# Reading a nanobody interface against a DUF6894 protein

An aspartate sits on a helix of our target, a DUF6894 domain-containing protein from Alphaproteobacteria, with a glutamate and another aspartate about a turn further on. What should a nanobody offer such a surface?

Target sequence, possibly one domain of the protein: MPKYFIDVAEGTHFIEDEVGTILPDRESGRQVALQSLSDMIKEDLPTGENQTFIATVRDEQGEESYCAKITLSARSSTPLA

Starting nanobody: QVQLVESGGGLVQPGRSLRLSCAASGYTYRISWMAWYRQAPGKQRELVASILNDTLINYADSVKGRFTISRDNGKNTVYLQMNSLKPEDTAVYYCNVLVGRYWGQGTQVTVSS

Predicted structure:
């Protein structure tokens, strides 16, 4: 069963997956990455005008097979204090 | 902020069973990824079992048929039922949520005759 490595990032915080996990296929890796981003957002909901959440799936050869990025870009209709 | 509370580790004889629990608190939503990893002395941390929601359950080959991962939907709690324990299962067992992001402090499982 293939092994995948799922790195996550939130702003400047990066966590490389050095251990990996065993998943049956690439589609499972994509599902884990997307659901992990959803969990991160629910937990850490952006506190600023710009926030980036990234989940990256790497295979055993080190090749990226999937990358998902969620960006908050917000602008106030009045000047920021 | 997520906090993980692990329990259920201990010293047992070969062939016995243990049940590990890990409660994730500080969440207002159901956590999608929950997993158990283990690390024996001098070895790298390895996946034991994972569960994504209720749909994707995977086991390391070394524990298939002996260990069962499960979760309580109402509590953000993941369990590991460990049957037919062997000395080779001796390790610190770690709870993981949000795929590698949050780790428990670990609970020692020792299987010794």
């Amino acid at each position: 069963m293939p092994k995948y490595f799922i790195d996550v990032a939130e702003g400047t915080h990066f966590i490389e997956d050095e251990v990996g996990t065993i998943l049956p296929d690439r589609e499972s890796g994509r599902q884990v990455a997307l659901q992990s981003l959803s969990d991160m957002i629910k937990e850490d909901l952006p506190t600023g005008e710009n926030q980036t959440f990234i989940a990256t799936v790497r295979d055993e050869q080190g090749e990226e097979s999937y990358c998902a990025k969620i960006t908050l870009s917000a602008r106030s209709s009045t000047p920021l204090a | 902020q997520v906090q993980l509370v692990e329990s259920g580790g201990g010293l047992v004889q070969p062939g016995r069973s243990l049940r590990l629990s890990c409660a994730a608190s500080g969440y207002t939503y159901r956590i999608s990824w929950m997993a158990w990893y283990r690390q024996a002395p001098g070895k790298q941390r390895e996946l034991v079992a994972s569960i994504l929601n209720d749909t994707l359950i995977n086991y390391a080959d070394s524990v298939k048929g002996r260990f069962t991962i499960s979760r309580d939907n109402g509590k953000n709690t993941v369990y590991l039922q460990m049957n037919s324990l062997k000395p080779e299962d001796t390790a610190v067992y770690y709870c993981n949520v949000l795929v590698g992001r949050y780790w428990g402090q670990g609970t020692q499982v020792t299987v010794s005759s």

Numbering runs sequentially along each chain, without an antibody scheme. Every structure here, and every verdict on whether binding rises, falls or holds, comes from computation rather than measurement.

That aspartate is target D39. At the start, the binder's CDR1 and CDR3 meet the helical face around it, CDR2 lies near target Q31, V32 and Q35, and framework residues cover the target loop from V19 to I22. Each mutant is made from, and compared with, the best design so far, which we call the baseline.

## 1. L98H

Q: How should we tag L98H: better, worse or tie?

A: Better, by prediction. In CDR3, L98 rests against target D39 and M40. Histidine keeps D39 but trades M40 for E43, while binder L56 loses touch with target P24. A polar ring plausibly suits these acidic neighbours better than leucine does. H98 joins the baseline.

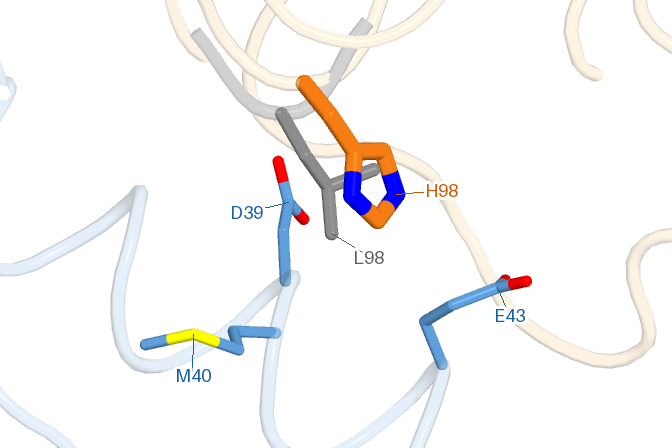
L98H beside target D39, M40 and E43, with the old side chain gray, the new one orange and target residues blue. Each close-up shows one of several predicted models, with close polar atoms joined by dashes; only those that persist from model to model count as bonds in the text.

## 2. S32T

Q: How does binding shift, if at all, with S32T?

A: Predicted binding hardly shifts. In CDR1, S32 hydrogen-bonds to target Q35 and D39, with a backbone bond to D39 too. Threonine preserves the D39 bonds, leans against Q35 and bonds to target S38 instead. Another small hydroxyl side chain seems able to do the job. The baseline keeps serine.

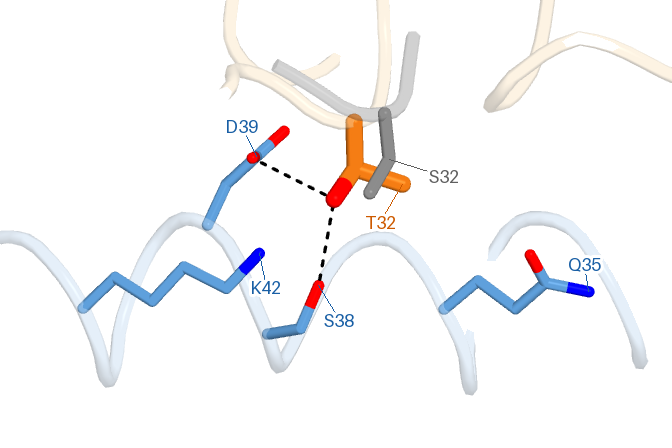
S32T with target Q35, S38, D39 and K42.

## 3. S32H

Q: Can we order S32H without worrying about losing binding?

A: No, predicted binding drops sharply. Where serine bonded to target Q35 and D39, histidine leaves us without a reliable model of the complex. The ring may be too bulky so close to the helix, but there are no contacts to confirm that.

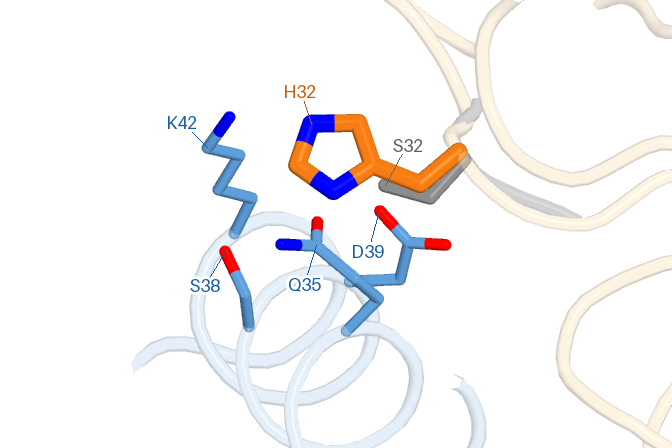
S32H near target Q35, S38, D39 and K42.

## 4. Y29N

Q: Which tag fits Y29N?

A: Worse, in the prediction. Y29 of CDR1 lies against target K42 and E43 and hydrogen-bonds to E43. Asparagine touches K42 and bonds to its backbone, but lets go of E43. Binder Y102 picks up E43, while binder R101 loses its salt bridge to target D44. The short amide probably cannot cover what the ring did.

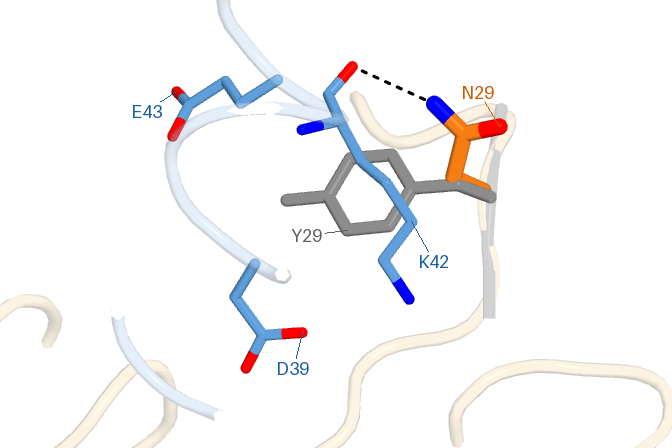
Y29N with target D39, K42 and E43.

## 5. S32H/Y59F

Q: Which way does binding move with S32H/Y59F?

A: Downward, as modelled. Here H32 does settle against target Q35 and D39, retaining serine's hydrogen bonds. In CDR2, Y59 only grazed target M1, and F59 finds no lasting partner. Binder Y29 loses its bond to target E43, and H98 its contact there. Histidine may fit only at its neighbours' expense. The contacts do not explain why the pair fares less badly than S32H alone.

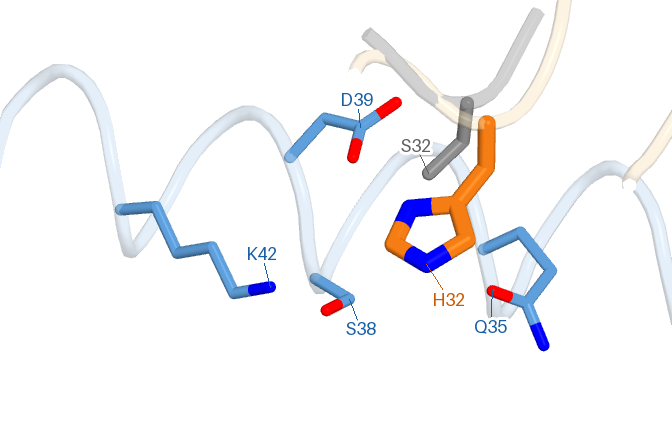
The S32H replacement of S32H/Y59F, with target Q35, S38, D39 and K42.

## 6. S32P

Q: Is S32P a safe order?

A: No, a large loss is predicted, and no dependable pose emerges. Proline has neither a hydroxyl nor a backbone NH, so it probably cannot reproduce serine's bonds to target Q35 and D39. It may also distort CDR1.

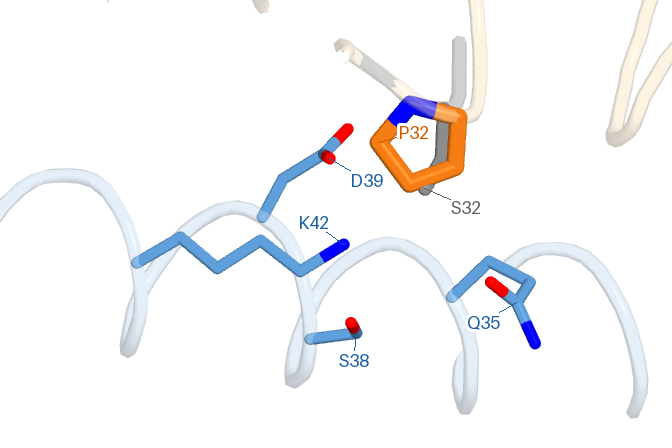
S32P laid onto the baseline's pose, with target Q35, S38, D39 and K42.

## 7. Y102H

Q: Better, worse or tie for Y102H?

A: A predicted tie. Y102 in CDR3 only brushes target E43. Histidine hydrogen-bonds to it, and binder H98 gains a bond there too. Added bonds need not pay, perhaps because these polar groups must give up water to form them. Tyrosine stays.

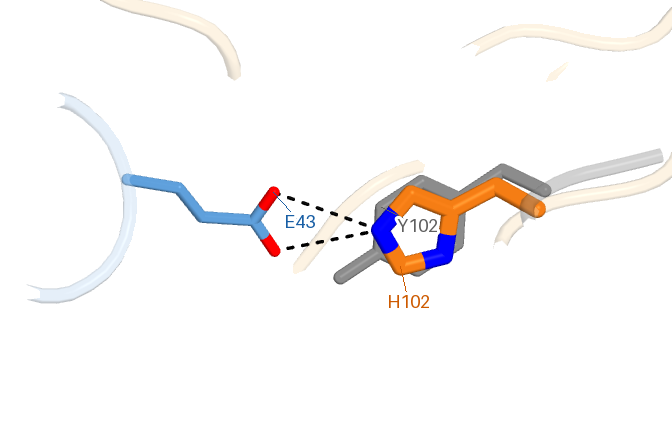
Y102H with target E43.

## 8. L52Y

Q: What happens to binding with L52Y?

A: It falls steeply in the prediction. L52 of CDR2 nestles against target Q31, V32 and Q35 on the helix. With tyrosine, the binder cannot be placed with confidence. A reasonable inference is that this spot fits leucine closely and cannot take a long, rigid ring.

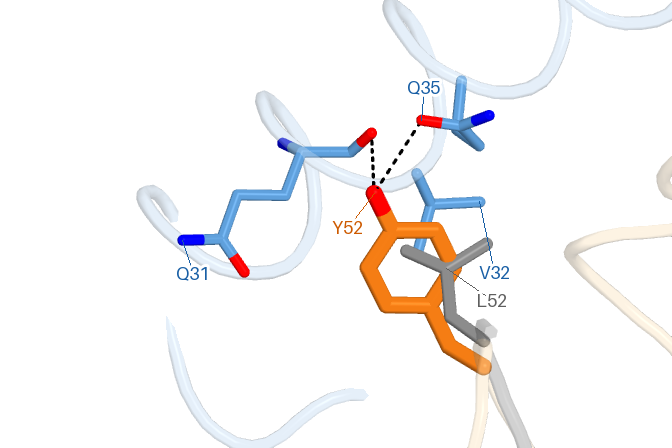
L52Y near target Q31, V32 and Q35.

## 9. Y29G/N53G

Q: Could we order Y29G/N53G and expect to keep our binding?

A: No, binding is predicted to drop. Y29's hold on target K42 and E43 disappears, as does the hydrogen bond from CDR2's N53 to target Q35. Neither glycine keeps a steady contact. Binder V2 and Y27 move against E43, and S32 against Q35, apparently without making up the loss. This mutant alone cannot divide the blame.

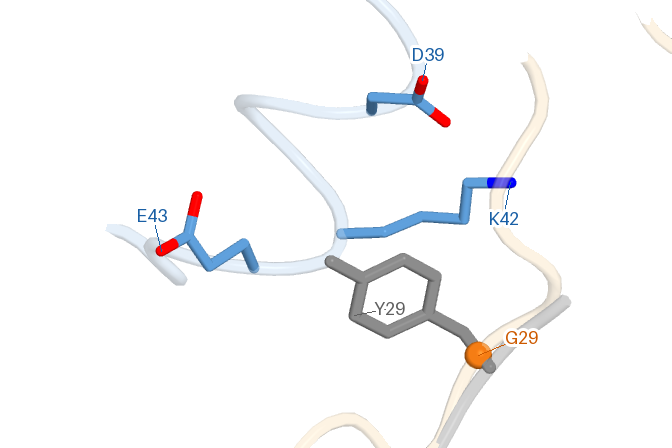
The Y29G replacement of Y29G/N53G, with target D39, K42 and E43.

## 10. Y29G

Q: What tag does Y29G earn by itself?

A: Worse, as computed. Glycine again gives up target K42 and E43. Binder Y27 reaches E43 and bonds to the backbone of target D39, and R101 forms a salt bridge with E43, yet the mutant still trails. Removing the tyrosine is enough for a predicted loss, which leaves N53's own worth unsettled.

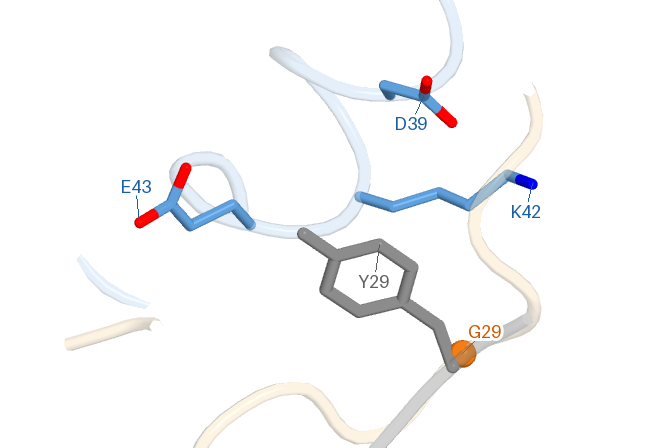
Y29G with target D39, K42 and E43.

## 11. R101E

Q: Does binding shift with R101E?

A: It shifts far downward, by prediction. R101 in CDR3 touches target I15 and forms a salt bridge with D44. Glutamate keeps the I15 contact but loses the bridge, and likely suffers repulsion from the target's nearby acids. Binder H98 also slips off target E43. New contacts, from Y29 to the target D39 backbone and from S32 to Q35, do not rescue it.

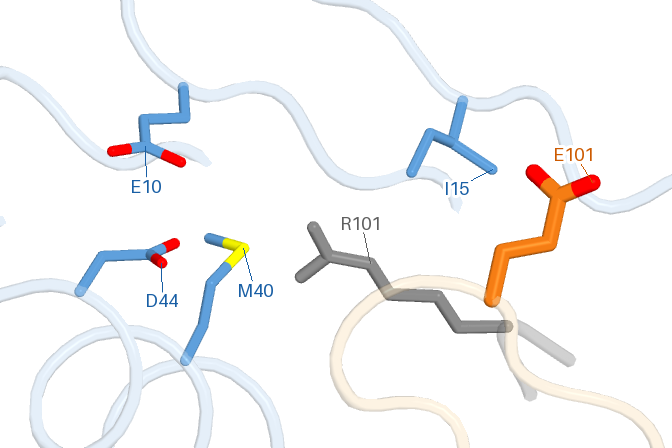
R101E with target E10, I15, M40 and D44.

## 12. Y27F/Y29L

Q: Can we order Y27F/Y29L without risking binding?

A: No, the model expects a drop. In CDR1, F27 presses against target E43, which Y27 scarcely reached. L29 keeps target K42 but loses tyrosine's contact and hydrogen bond with E43. The replacements are not separated here, though the result fits the other losses at position 29.

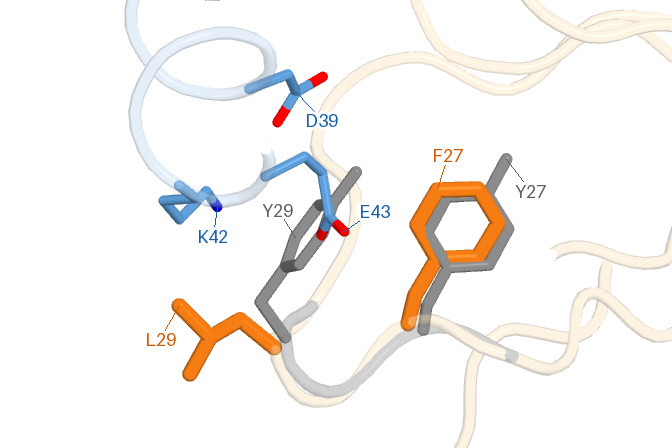
Y27F/Y29L with target D39, K42 and E43.

## 13. N58K

Q: How do we tag N58K?

A: Much worse, in the prediction. N58 in CDR2 makes only glancing contact with target I22, L23 and P24. With lysine, no trustworthy pose is found. A long, charged side chain may be a poor match for this nonpolar stretch of loop.

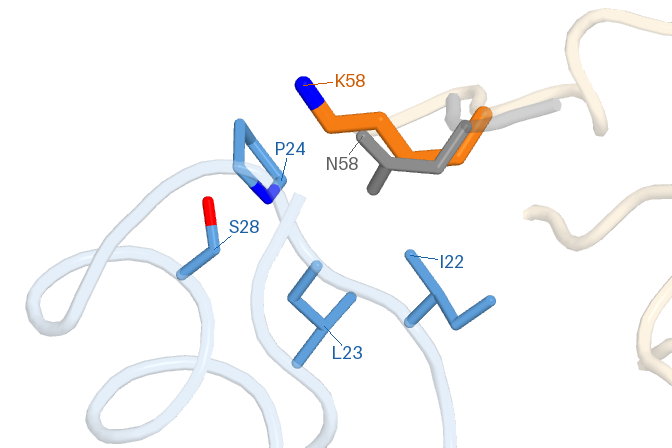
N58K near target I22, L23, P24 and S28.

## 14. N58T

Q: Where does binding go with N58T?

A: Upward, as modelled. Threonine turns asparagine's faint touch on the loop into real contact with target M1 and I22, and binder L56 regains target P24. A short, branched side chain with a methyl group seems to fill the space without crowding it. T58 joins H98 in the baseline.

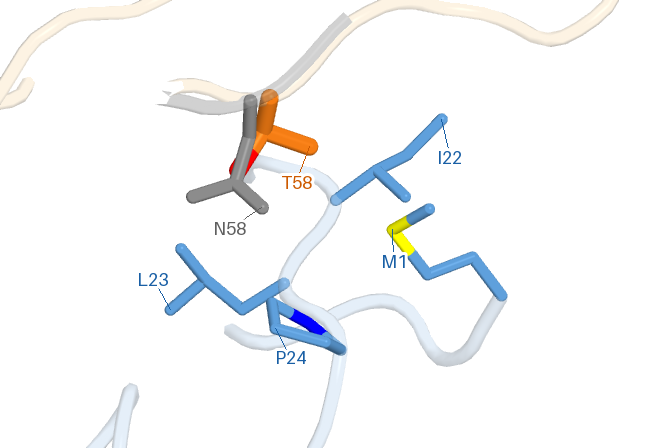
N58T with target M1, I22, L23 and P24.

## 15. T58L

Q: May we order T58L with an easy mind?

A: No, predicted binding drops. Leucine keeps target M1 and reaches L23 and P24, but leaves I22. Meanwhile binder L56 loses target P24 and S28. The larger side chain may displace its neighbour, suggesting that size matters here as well as nonpolar character.

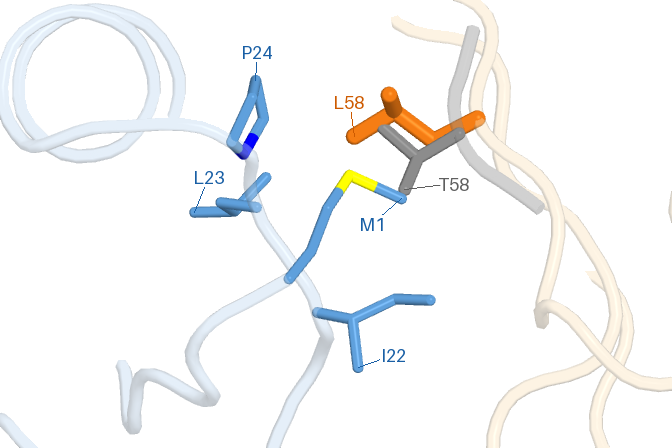
T58L with target M1, I22, L23 and P24.

## 16. S32Q

Q: Is S32Q better, worse or a tie?

A: Worse, by prediction. Glutamine lies against target Q35 and D39 and keeps the backbone bond to D39, but serine's side-chain hydrogen bonds are gone. Binder W103 also loses target V19. Being polar is apparently not enough, since only the small hydroxyl residues have held up at this position.

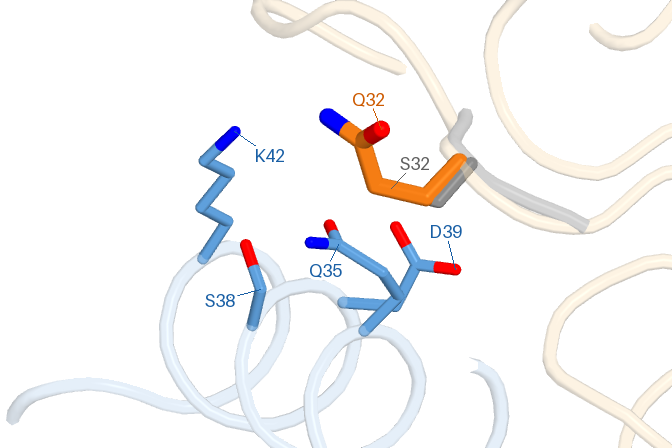
S32Q with target Q35, S38, D39 and K42.

## 17. I31Q/L52G

Q: How does binding respond to I31Q/L52G?

A: It is predicted to fall a long way, and the pose becomes unreliable. Binder I31 in CDR1 only skimmed target D39, whereas L52 covered target Q31, V32 and Q35. Stripping away the leucine side chain is the likelier cause, but neither replacement is tried alone.

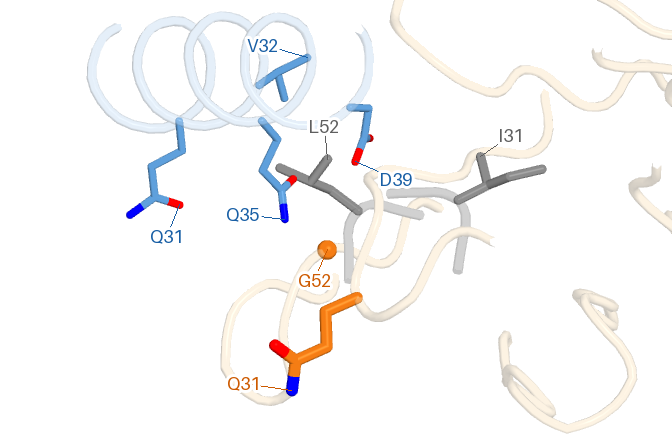
I31Q/L52G near target Q31, V32, Q35 and D39.

## 18. Y102F

Q: Can we order Y102F without giving up binding?

A: Yes, predicted binding holds about steady. In the present baseline, Y102 touches target E43 and hydrogen-bonds to it. Phenylalanine lacks the hydroxyl and only just reaches E43. As with histidine earlier, a neutral hydrogen bond here seems to count for little. The baseline is unchanged.

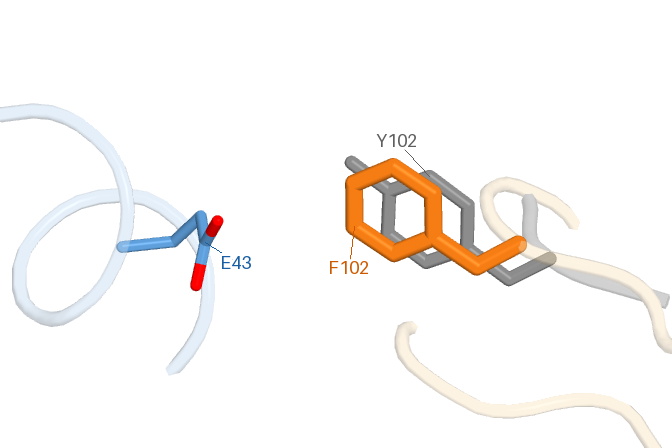
Y102F with target E43.

## 19. T55G/Y102R

Q: Which tag goes on T55G/Y102R?

A: Better, as computed. Position 55 in CDR2 has no steady target contact before or after. R102 exchanges tyrosine's hydrogen bond for a salt bridge with target E43. Binder V2 gains contact and a backbone bond with E43, and Y27 bonds to the target D39 backbone. In return, Y29 leaves E43, S32 loses its bond to target Q35, and binder R45 leaves target V19. Charge pairing is a tempting explanation, but glycine could also reshape CDR2, so the credit stays with the pair. Both enter the baseline.

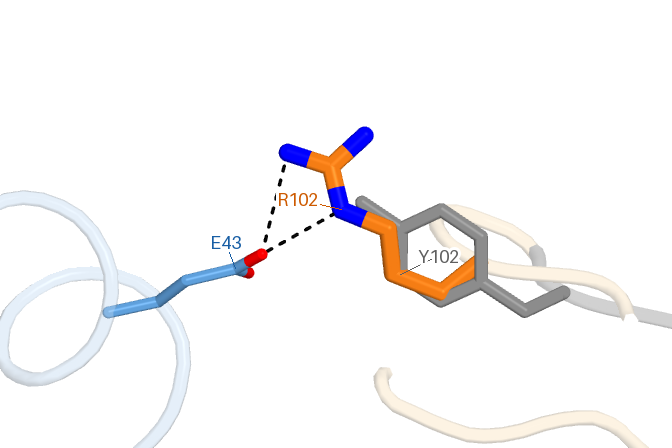
The Y102R replacement of T55G/Y102R, with target E43.

## The resulting design

The best design overall is T55G/N58T/L98H/Y102R. It is predicted to bind far better than the starting nanobody, and its interface is modelled with confidence.

Final sequence: QVQLVESGGGLVQPGRSLRLSCAASGYTYRISWMAWYRQAPGKQRELVASILNDGLITYADSVKGRFTISRDNGKNTVYLQMNSLKPEDTAVYYCNVHVGRRWGQGTQVTVSS

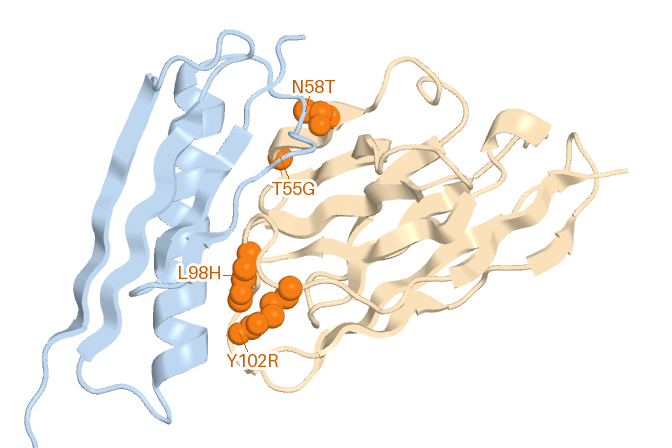
The whole final complex, with the target pale blue, the binder pale orange and the side chains that differ from the start as orange spheres.

## What does this target want?

At the acidic patch, the predictions favor positive charge and hydrogen-bond donors in CDR3. In the final model, R101 forms salt bridges with target E10, E43 and D44, while H98 touches D39 and M40 and bonds to E43. R102 also pairs with E43, though its benefit is seen only alongside G55.

Along the helix, they favor a small hydroxyl residue, serine or threonine, at binder position 32 facing target D39. They also favor tyrosine at 29 against target K42, and leucine at 52 against target Q31 and V32.

At the target's loops, they favor a compact threonine at binder position 58, beside M1, I22 and L23. Binder W33, Y37 and L47 cover the nearby stretch from target V19 to I22, and V99 meets target I6 and S36, but these positions remain untested.

The predictions argue against an acid at binder position 101, larger side chains or proline at 32, smaller ones at 29, and lysine or leucine at 58. They disfavor tyrosine at 52, and probably glycine too. Throughout, a new contact is worth judging by what its neighbours give up to make room for it.